Target, a TonB C-terminal domain-containing protein from an unclassified Sphingomonas (possibly one domain of it): MICSMIAPALLAAACAELPPQPVTAGVRLHHWTRTGPLRLRADKVVEDSRCPMNARCIHAGRAIVRVTIRDGRKPRSLDLTLGEPARVGGWTVTLVAVSPEKMAGQQRPPAPYRFAFQVSR

Starting minibinder, 68 residues: GIDFSNPRNIIAFPRKDGSYLVFPATDDEAEKRRMLEEGLAYFRREGDERAIRIVEETLASGDYAFYQ

Backbone model:
Amino acid sequence: MICSMIAPALLAAACAELPPQPVTAGVRLHHWTRTGPLRLRADKVVEDSRCPMNARCIHAGRAIVRVTIRDGRKPRSLDLTLGEPARVGGWTVTLVAVSPEKMAGQQRPPAPYRFAFQVSR
Amino acid sequence: GIDFSNPRNIIAFPRKDGSYLVFPATDDEAEKRRMLEEGLAYFRREGDERAIRIVEETLASGDYAFYQ
């Protein structure tokens, strides 16, 4: 839907259409990636208490990833919680996926982490 | 033992370090309450404030639904 901003203020809100929101998936720990106008690096998985796929849980848990973000200025470090938007320099950054999923009772080397980030205004 | 091949068999209490307290699943409301009280005592000893609040709210509501 494309809307014109020519109309009086009463009509403008009904015509707004959100721009596409860039998503970058498959991001590795310690590697830089670009998502929209930002460069991101996942530095550490601070917490991964997500509910395992092979159980039901008292609570959903969470995943927290420490990232470094650059937008052409000094790098900034912050912790992103899966599914929770964070404001960074006029942008909203969200950790939208973490793989692999958790499994309880498994005796195996973990698969390498992969992340997906979304940037929006 | 607990049968990890079927998620209906397991109730897990996720901990901050990525490990789990695990219990056999049950449909018995009194057993669910006992599990919640045991988990609450555990989280209080760990000082896991987020988990404490969630379990306290669950106990207060009387709705013992679990996530997957």

The site comprised the target's Glu47 to Arg62, mostly loop, and a second loop from Lys102 to Gly105. The binder's first strand paired with the backbone of target Arg56 and Ile58, while its second strand, helices and terminal loops surrounded that pairing. All structures and effects on binding here are a model's predictions, not measurements. Each candidate was compared with its parent, the best design up to that point.

## Candidate 1

A12Q+F66M was predicted to bind far worse, and the starting design remained the parent. Binder Ala12 had made backbone hydrogen bonds with target Arg56 and Ile58, while binder Phe66 lay against target Cys57 and Ile58. The model could not place the candidate reliably. Glutamine may have crowded the paired strand, but the loss of the ring at 66 could also have mattered.

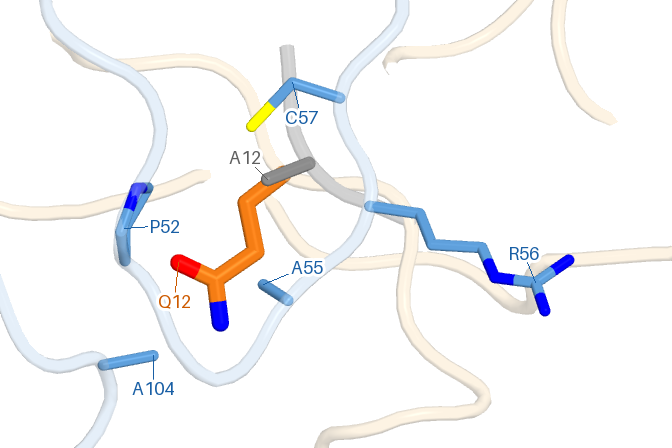
A12Q near target Pro52, Ala55, Arg56 and Cys57, with the old side chain gray, the new one orange and target residues blue. Each close-up shows one of several predicted models, with close polar atoms joined by dashes; a bond that most other predictions lack is treated as absent in the text.

## Candidate 2

With P14N+L36F+F66Y, predicted binding was greatly improved, and all three mutations were carried forward. On the binder's first strand, Pro14 had hydrogen-bonded to target His59 through its backbone. Asn14 kept that bond and added hydrogen bonds to the backbone of target Ser49 and His59. A short amide plausibly suits a loop with exposed backbone groups.

In the first helix, Phe36 took over leucine's contact with target Ile58, while Tyr66 rested on target Arg56 and Cys57. Binder Arg50 stopped packing against the like-charged target Arg62, and binder Tyr20 lost a hydrogen bond to the backbone of target Arg50. No single mutation could be credited.

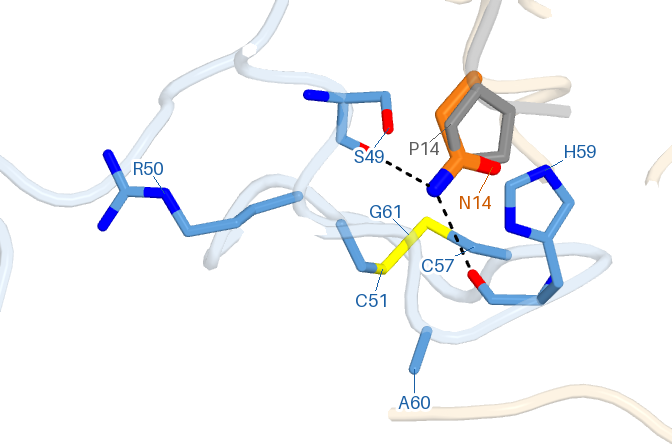
P14N among target Ser49, Cys57, His59 and Ala60.

## Candidate 3

I10M+A12V+F13W ranked far lower and was dropped. In the parent's first strand, Ile10 touched target Ala55, Phe13 touched target Ile58, and Ile10 and Ala12 supplied backbone hydrogen bonds. Enlarging or reshaping three side chains may have disturbed this pairing, but no dependable complex emerged to show how.

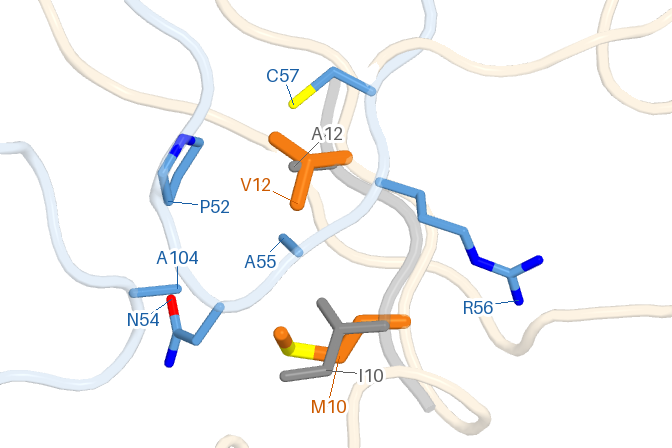
A12V and I10M beside target Pro52, Ala55, Arg56 and Cys57.

## Candidate 4

Y20L+Y67I+Q68V was much less likely to bind, by the model, so the parent stood. Tyr20, on the binder's second strand, had covered target Pro52, Lys102 and Ala104. In the tail, Tyr67 had paired with the backbone of target Cys57, and Gln68 had hydrogen-bonded to that of target Met53. The replacements removed two rings and all three polar side-chain groups. With the binding pose uncertain, the costliest loss could not be identified.

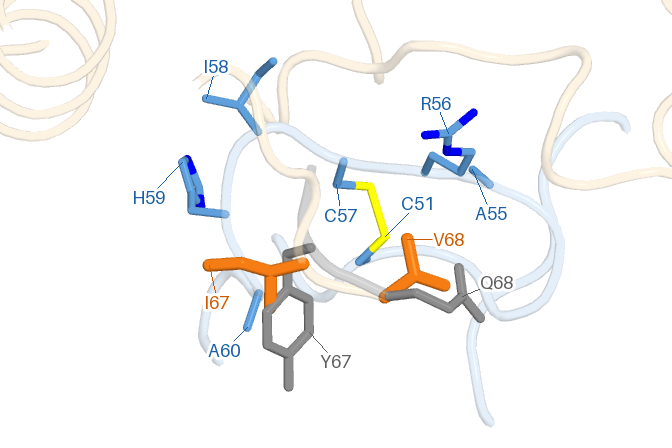
Y67I and Q68V near target Cys51, Cys57, His59 and Ala60.

## Candidate 5

The model predicted F13M+G18L+Q68I to be severely damaging, and it was set aside. Binder Phe13 had contacted target Ile58, Gly18 had bonded through its backbone to target Lys102, and Gln68 to the backbone of target Met53. Glycine permits backbone shapes that leucine disfavors, and isoleucine has no amide to offer. Either might have contributed, though the model gave no trustworthy arrangement.

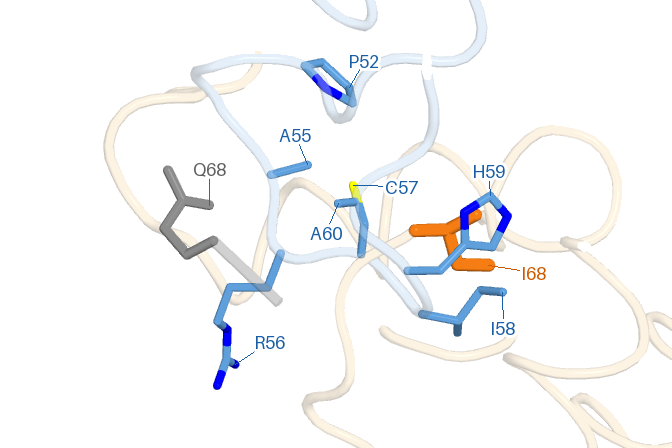
Q68I near target Pro52, Ala55, Arg56 and Cys57, with the variant laid onto the parent's pose.

## Candidate 6

P7A+Y67V was predicted to bind better and became the parent. In the binder's N-terminal loop, Ala7 touched target Asn54 and Ala55 as proline had. Val67 retained the backbone pairing with target Cys57 and packed against Cys57 and His59, giving up Ala60. Binder Gln68 now hydrogen-bonded to the backbone of target Pro52, while binder Lys16 came near the like-charged target Arg62. Valine favors an extended backbone and may have helped the tail settle, although the two mutations were not tested separately.

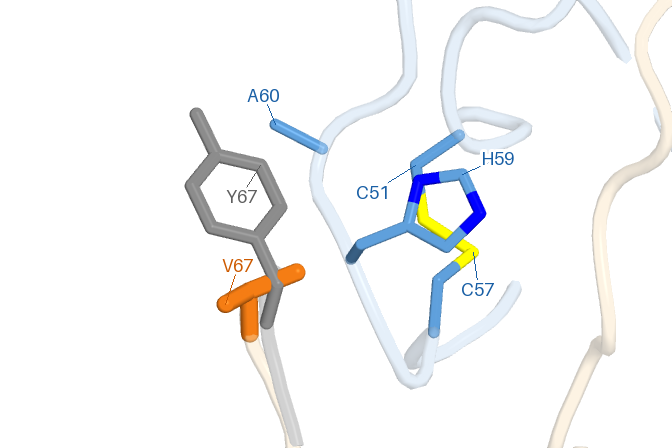
Y67V with target Cys51, Cys57, His59 and Ala60.

## Candidate 7

Predicted binding was sharply reduced by A7G+Q68F, and neither mutation was kept. Binder Gly7 only grazed target Asn54, where alanine had contacted both Asn54 and Ala55. Binder Gln68 had hydrogen-bonded to the backbone of target Pro52 and Ala55. Phe68 instead paired with target Cys57 and lay along Ile58, His59 and Ala60, suggesting that the tail had slipped by a residue. Binder Arg8 and Ile11 also lost their contacts with target Arg56, so the ring's new packing came with a weakened central pairing.

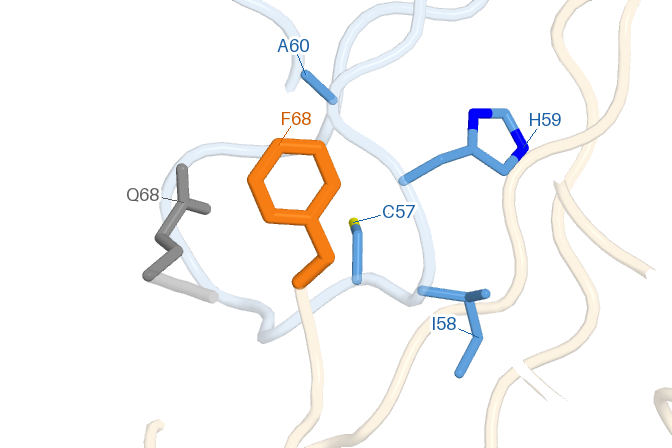
Q68F against target Cys57, Ile58, His59 and Ala60, with the parent laid onto the new pose.

## Candidate 8

A7L+I10R ranked far below the parent and was discarded. Binder Leu7 still reached target Asn54 but no longer Ala55. Binder Ile10 had packed against target Ala55 and paired with the backbone of Arg56, whereas Arg10 hardly met Arg56 at all. A long, charged side chain probably suited this small nonpolar spot poorly, especially beside a target arginine.

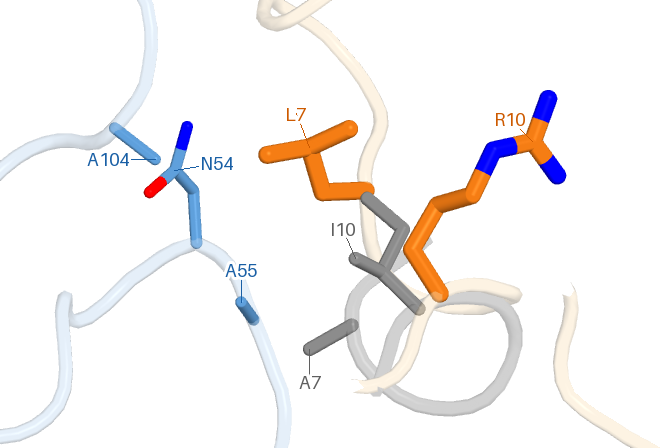
A7L and I10R near target Asn54, Ala55 and Ala104, with the parent laid onto the new pose.

## Candidate 9

I10V+Y20F was predicted to be advantageous, and both mutations passed into the parent. Binder Val10 preserved isoleucine's contacts with target Ala55 and Arg56 using a smaller side chain. Binder Phe20 gave up tyrosine's hydrogen bonds to target Arg50 and Lys102 and lay against target Pro52 and Ala104. A plain ring may be enough for this nonpolar pair. The contacts did not fully explain the gain, since binder Gln68 also lost contacts and binder Arg8 approached the like-charged target Arg56.

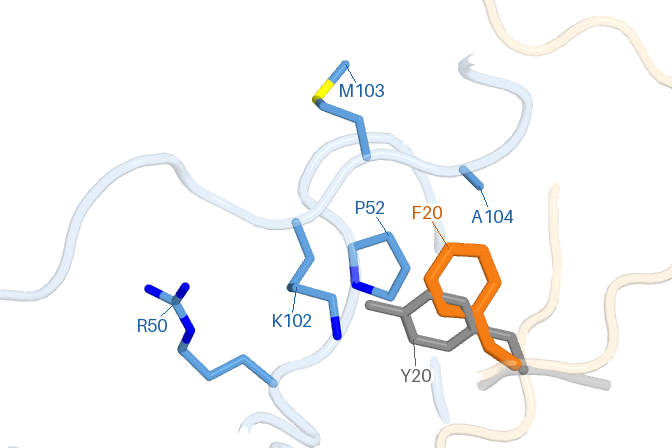
Y20F among target Arg50, Pro52, Lys102 and Ala104.

## Candidate 10

A7V+A12V left predicted binding essentially unchanged, and the parent was retained. Binder Val7 touched the same target residues as alanine, Asn54 and Ala55. Binder Val12 added packing against target Ala55 and Cys57 and a backbone bond with Ile58, but binder Phe4 lost its hydrogen bond to target Asn54. Gains and losses may have canceled. Since valine fitted at 12 here, it seems unlikely to have been the sole problem in candidate 3.

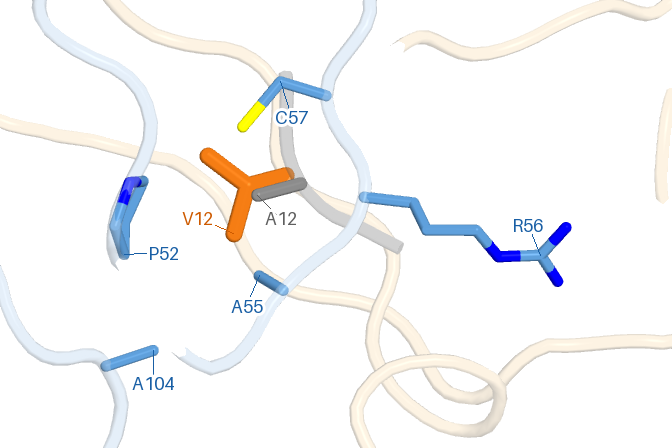
A12V beside target Pro52, Ala55, Arg56 and Cys57.

## Candidate 11

F20M+F43L+Q68I was predicted to bind much worse and went no further. Binder Met20 kept the ring's partners, target Pro52 and Ala104. In the first helix, however, Leu43 lost phenylalanine's contact with target Ile58, and Ile68 lost glutamine's hydrogen bond to target Met53. Binder Tyr66 and Val67 also shed contacts with target Cys57 and His59, respectively. The tail appeared to loosen as the cover over Ile58 thinned.

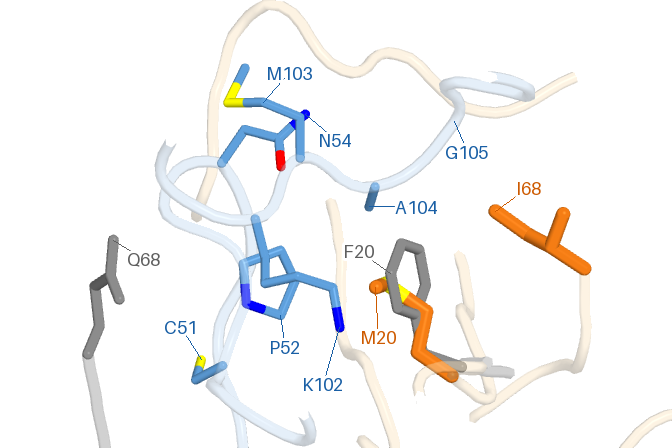
F20M and Q68I with target Cys51, Pro52, Asn54 and Ala104.

## Candidate 12

By the model, F13Q+A65S was far less likely to bind, leaving the parent in place. Binder position 65, in the tail, made no lasting target contact as either alanine or serine. Binder Gln13 still touched target Ile58, so the contacts alone did not account for the drop. The likeliest explanation is that a polar amide is a poor substitute for a ring against isoleucine, though an indirect effect of Ser65 remains possible.

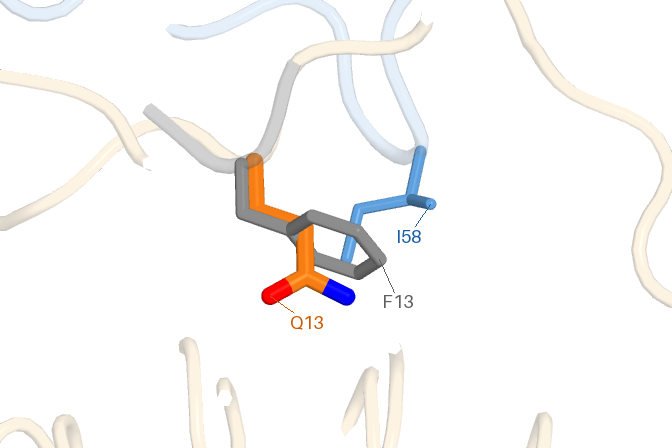
F13Q next to target Ile58.

## Candidate 13

A12Y+N14L ranked much lower and was not adopted. Binder Ala12 had sat against target Pro52 within the strand pairing, and binder Asn14 had hydrogen-bonded to target Ser49 and His59. No credible pose was found. Tyrosine may have been too bulky for the first position, and leucine could not have made the side-chain hydrogen bonds of the second.

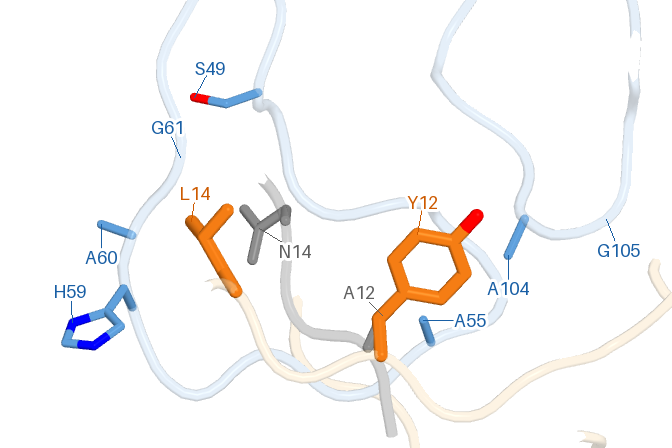
N14L and A12Y near target Ser49, Ala55, His59 and Ala104.

## Candidate 14

F4R+K16R was predicted to be strongly damaging, so the parent stayed. Near the binder's N-terminus, Phe4 had rested on target Ala104 and Gly105 and made a backbone hydrogen bond to Asn54. Arg4 lost all of these and merely brushed target Gln106. In the loop between the binder's strands, Arg16 touched target Glu47 as lysine had. Losing the ring's hold on the target's second loop was therefore the more probable cause.

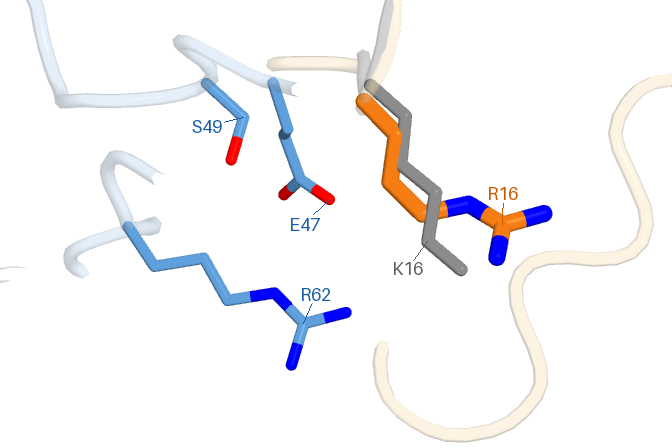
K16R with target Glu47, Ser49 and Arg62.

## Candidate 15

F4V+R15Q reduced predicted binding and was left behind. Binder Val4 kept the hydrogen bond to target Asn54 and the contact with Ala104, but no longer reached Gly105. Binder Gln15, like the arginine before it, only skimmed target Asp48 and Ser49. The drop was milder than in candidate 14, consistent with a small nonpolar residue doing part of the ring's job, though removing a positive charge near Asp48 may also have counted.

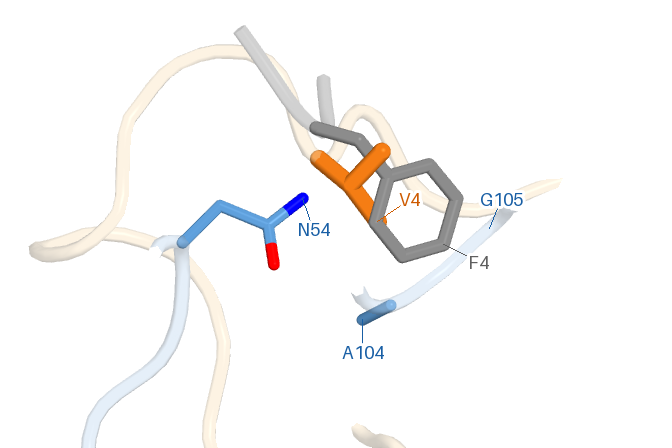
F4V beside target Asn54, Ala104 and Gly105.

## Candidate 16

The model ranked F13L+N14M+K16R far lower, and none was retained. The binder lost the Phe13 ring that met target Ile58 and the Asn14 amide that bonded to target Ser49 and His59. The swap at 16, beside target Glu47, preserved the charge. The first two changes seem the likelier culprits, but the complex was too uncertain to confirm this.

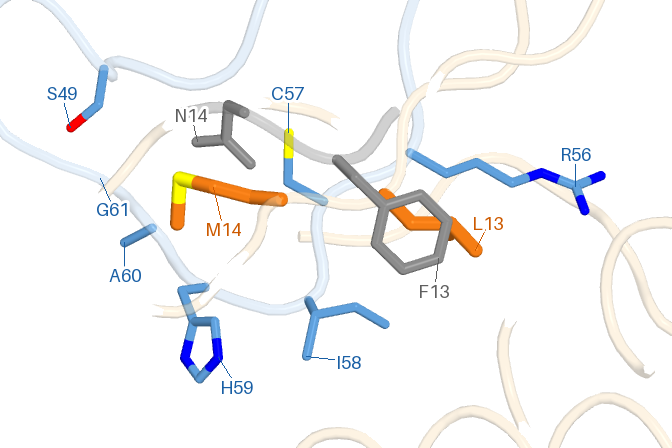
N14M and F13L among target Ser49, Cys57, Ile58 and His59.

## Candidate 17

V10I+N14P, which restored two starting residues, was predicted to bind worse and did not replace the parent. Binder Ile10 made the same contacts as valine. Binder Pro14 packed against target Ser49, Cys57 and His59 and kept its backbone bond to His59, but lacked asparagine's additional hydrogen bonds. New contacts from binder Gln68 did not compensate. This supported a role for the amide at 14, without separating it from the change at 10.

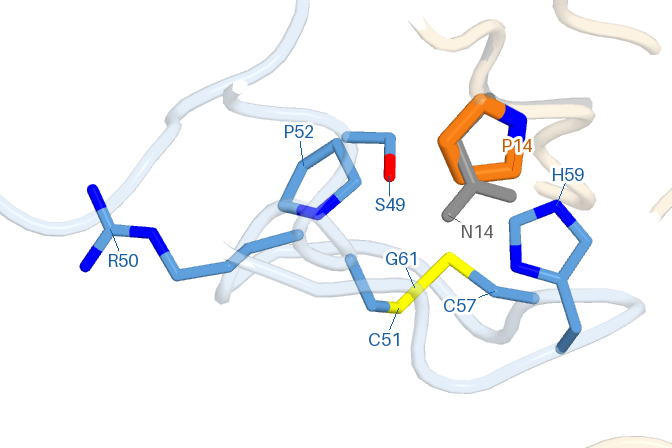
N14P with target Ser49, Cys57, His59 and Gly61.

## The final design

Candidate 9 was the best overall, carrying P7A+I10V+P14N+Y20F+L36F+F66Y+Y67V. It was predicted to bind far better than the starting design, with a confidently modelled interface.

Final sequence: GIDFSNARNVIAFNRKDGSFLVFPATDDEAEKRRMFEEGLAYFRREGDERAIRIVEETLASGDYAYVQ

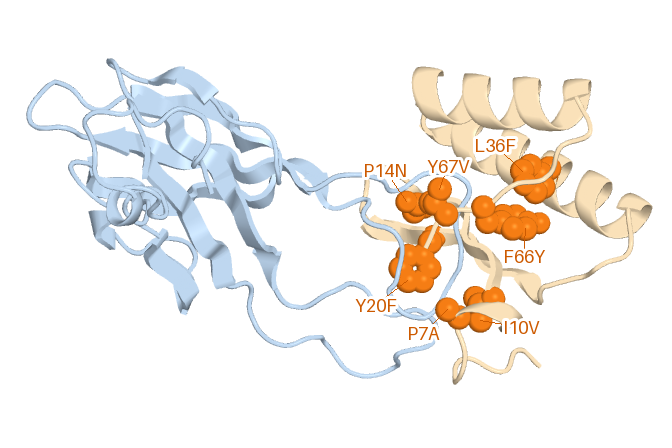
The final complex, with the target pale blue, the binder pale orange and side chains that differ from the start as orange spheres.

## What this target wants

The predictions favor a binder that pairs its backbone with the target's loop, through positions 10 and 12 to Arg56 and position 67 to Cys57. Compact side chains suit this core: valine at 10 and 67, and alanine or valine at 7 and 12.

They also favor nonpolar cover on either side. Binder Phe13, Phe36 and Phe43, helped by Ile54 and Val55, surrounded target Ile58. Binder Phe20 met target Pro52 and Ala104, Phe4 met Ala104 and Gly105, and Tyr66 met Arg56 and Cys57. Amides are preferred where the target exposes backbone, with binder Asn14 at target Ser49 and His59, and binder Gln68 at target Met53.

The changes to avoid, on these predictions, are arginine at 4 or 10, glycine or leucine at 7, large residues at 12, any of the tested replacements for Phe13, non-aromatic residues at 20, and nonpolar residues at 14 or 68. Each appeared only alongside other mutations, so these preferences remain inferences.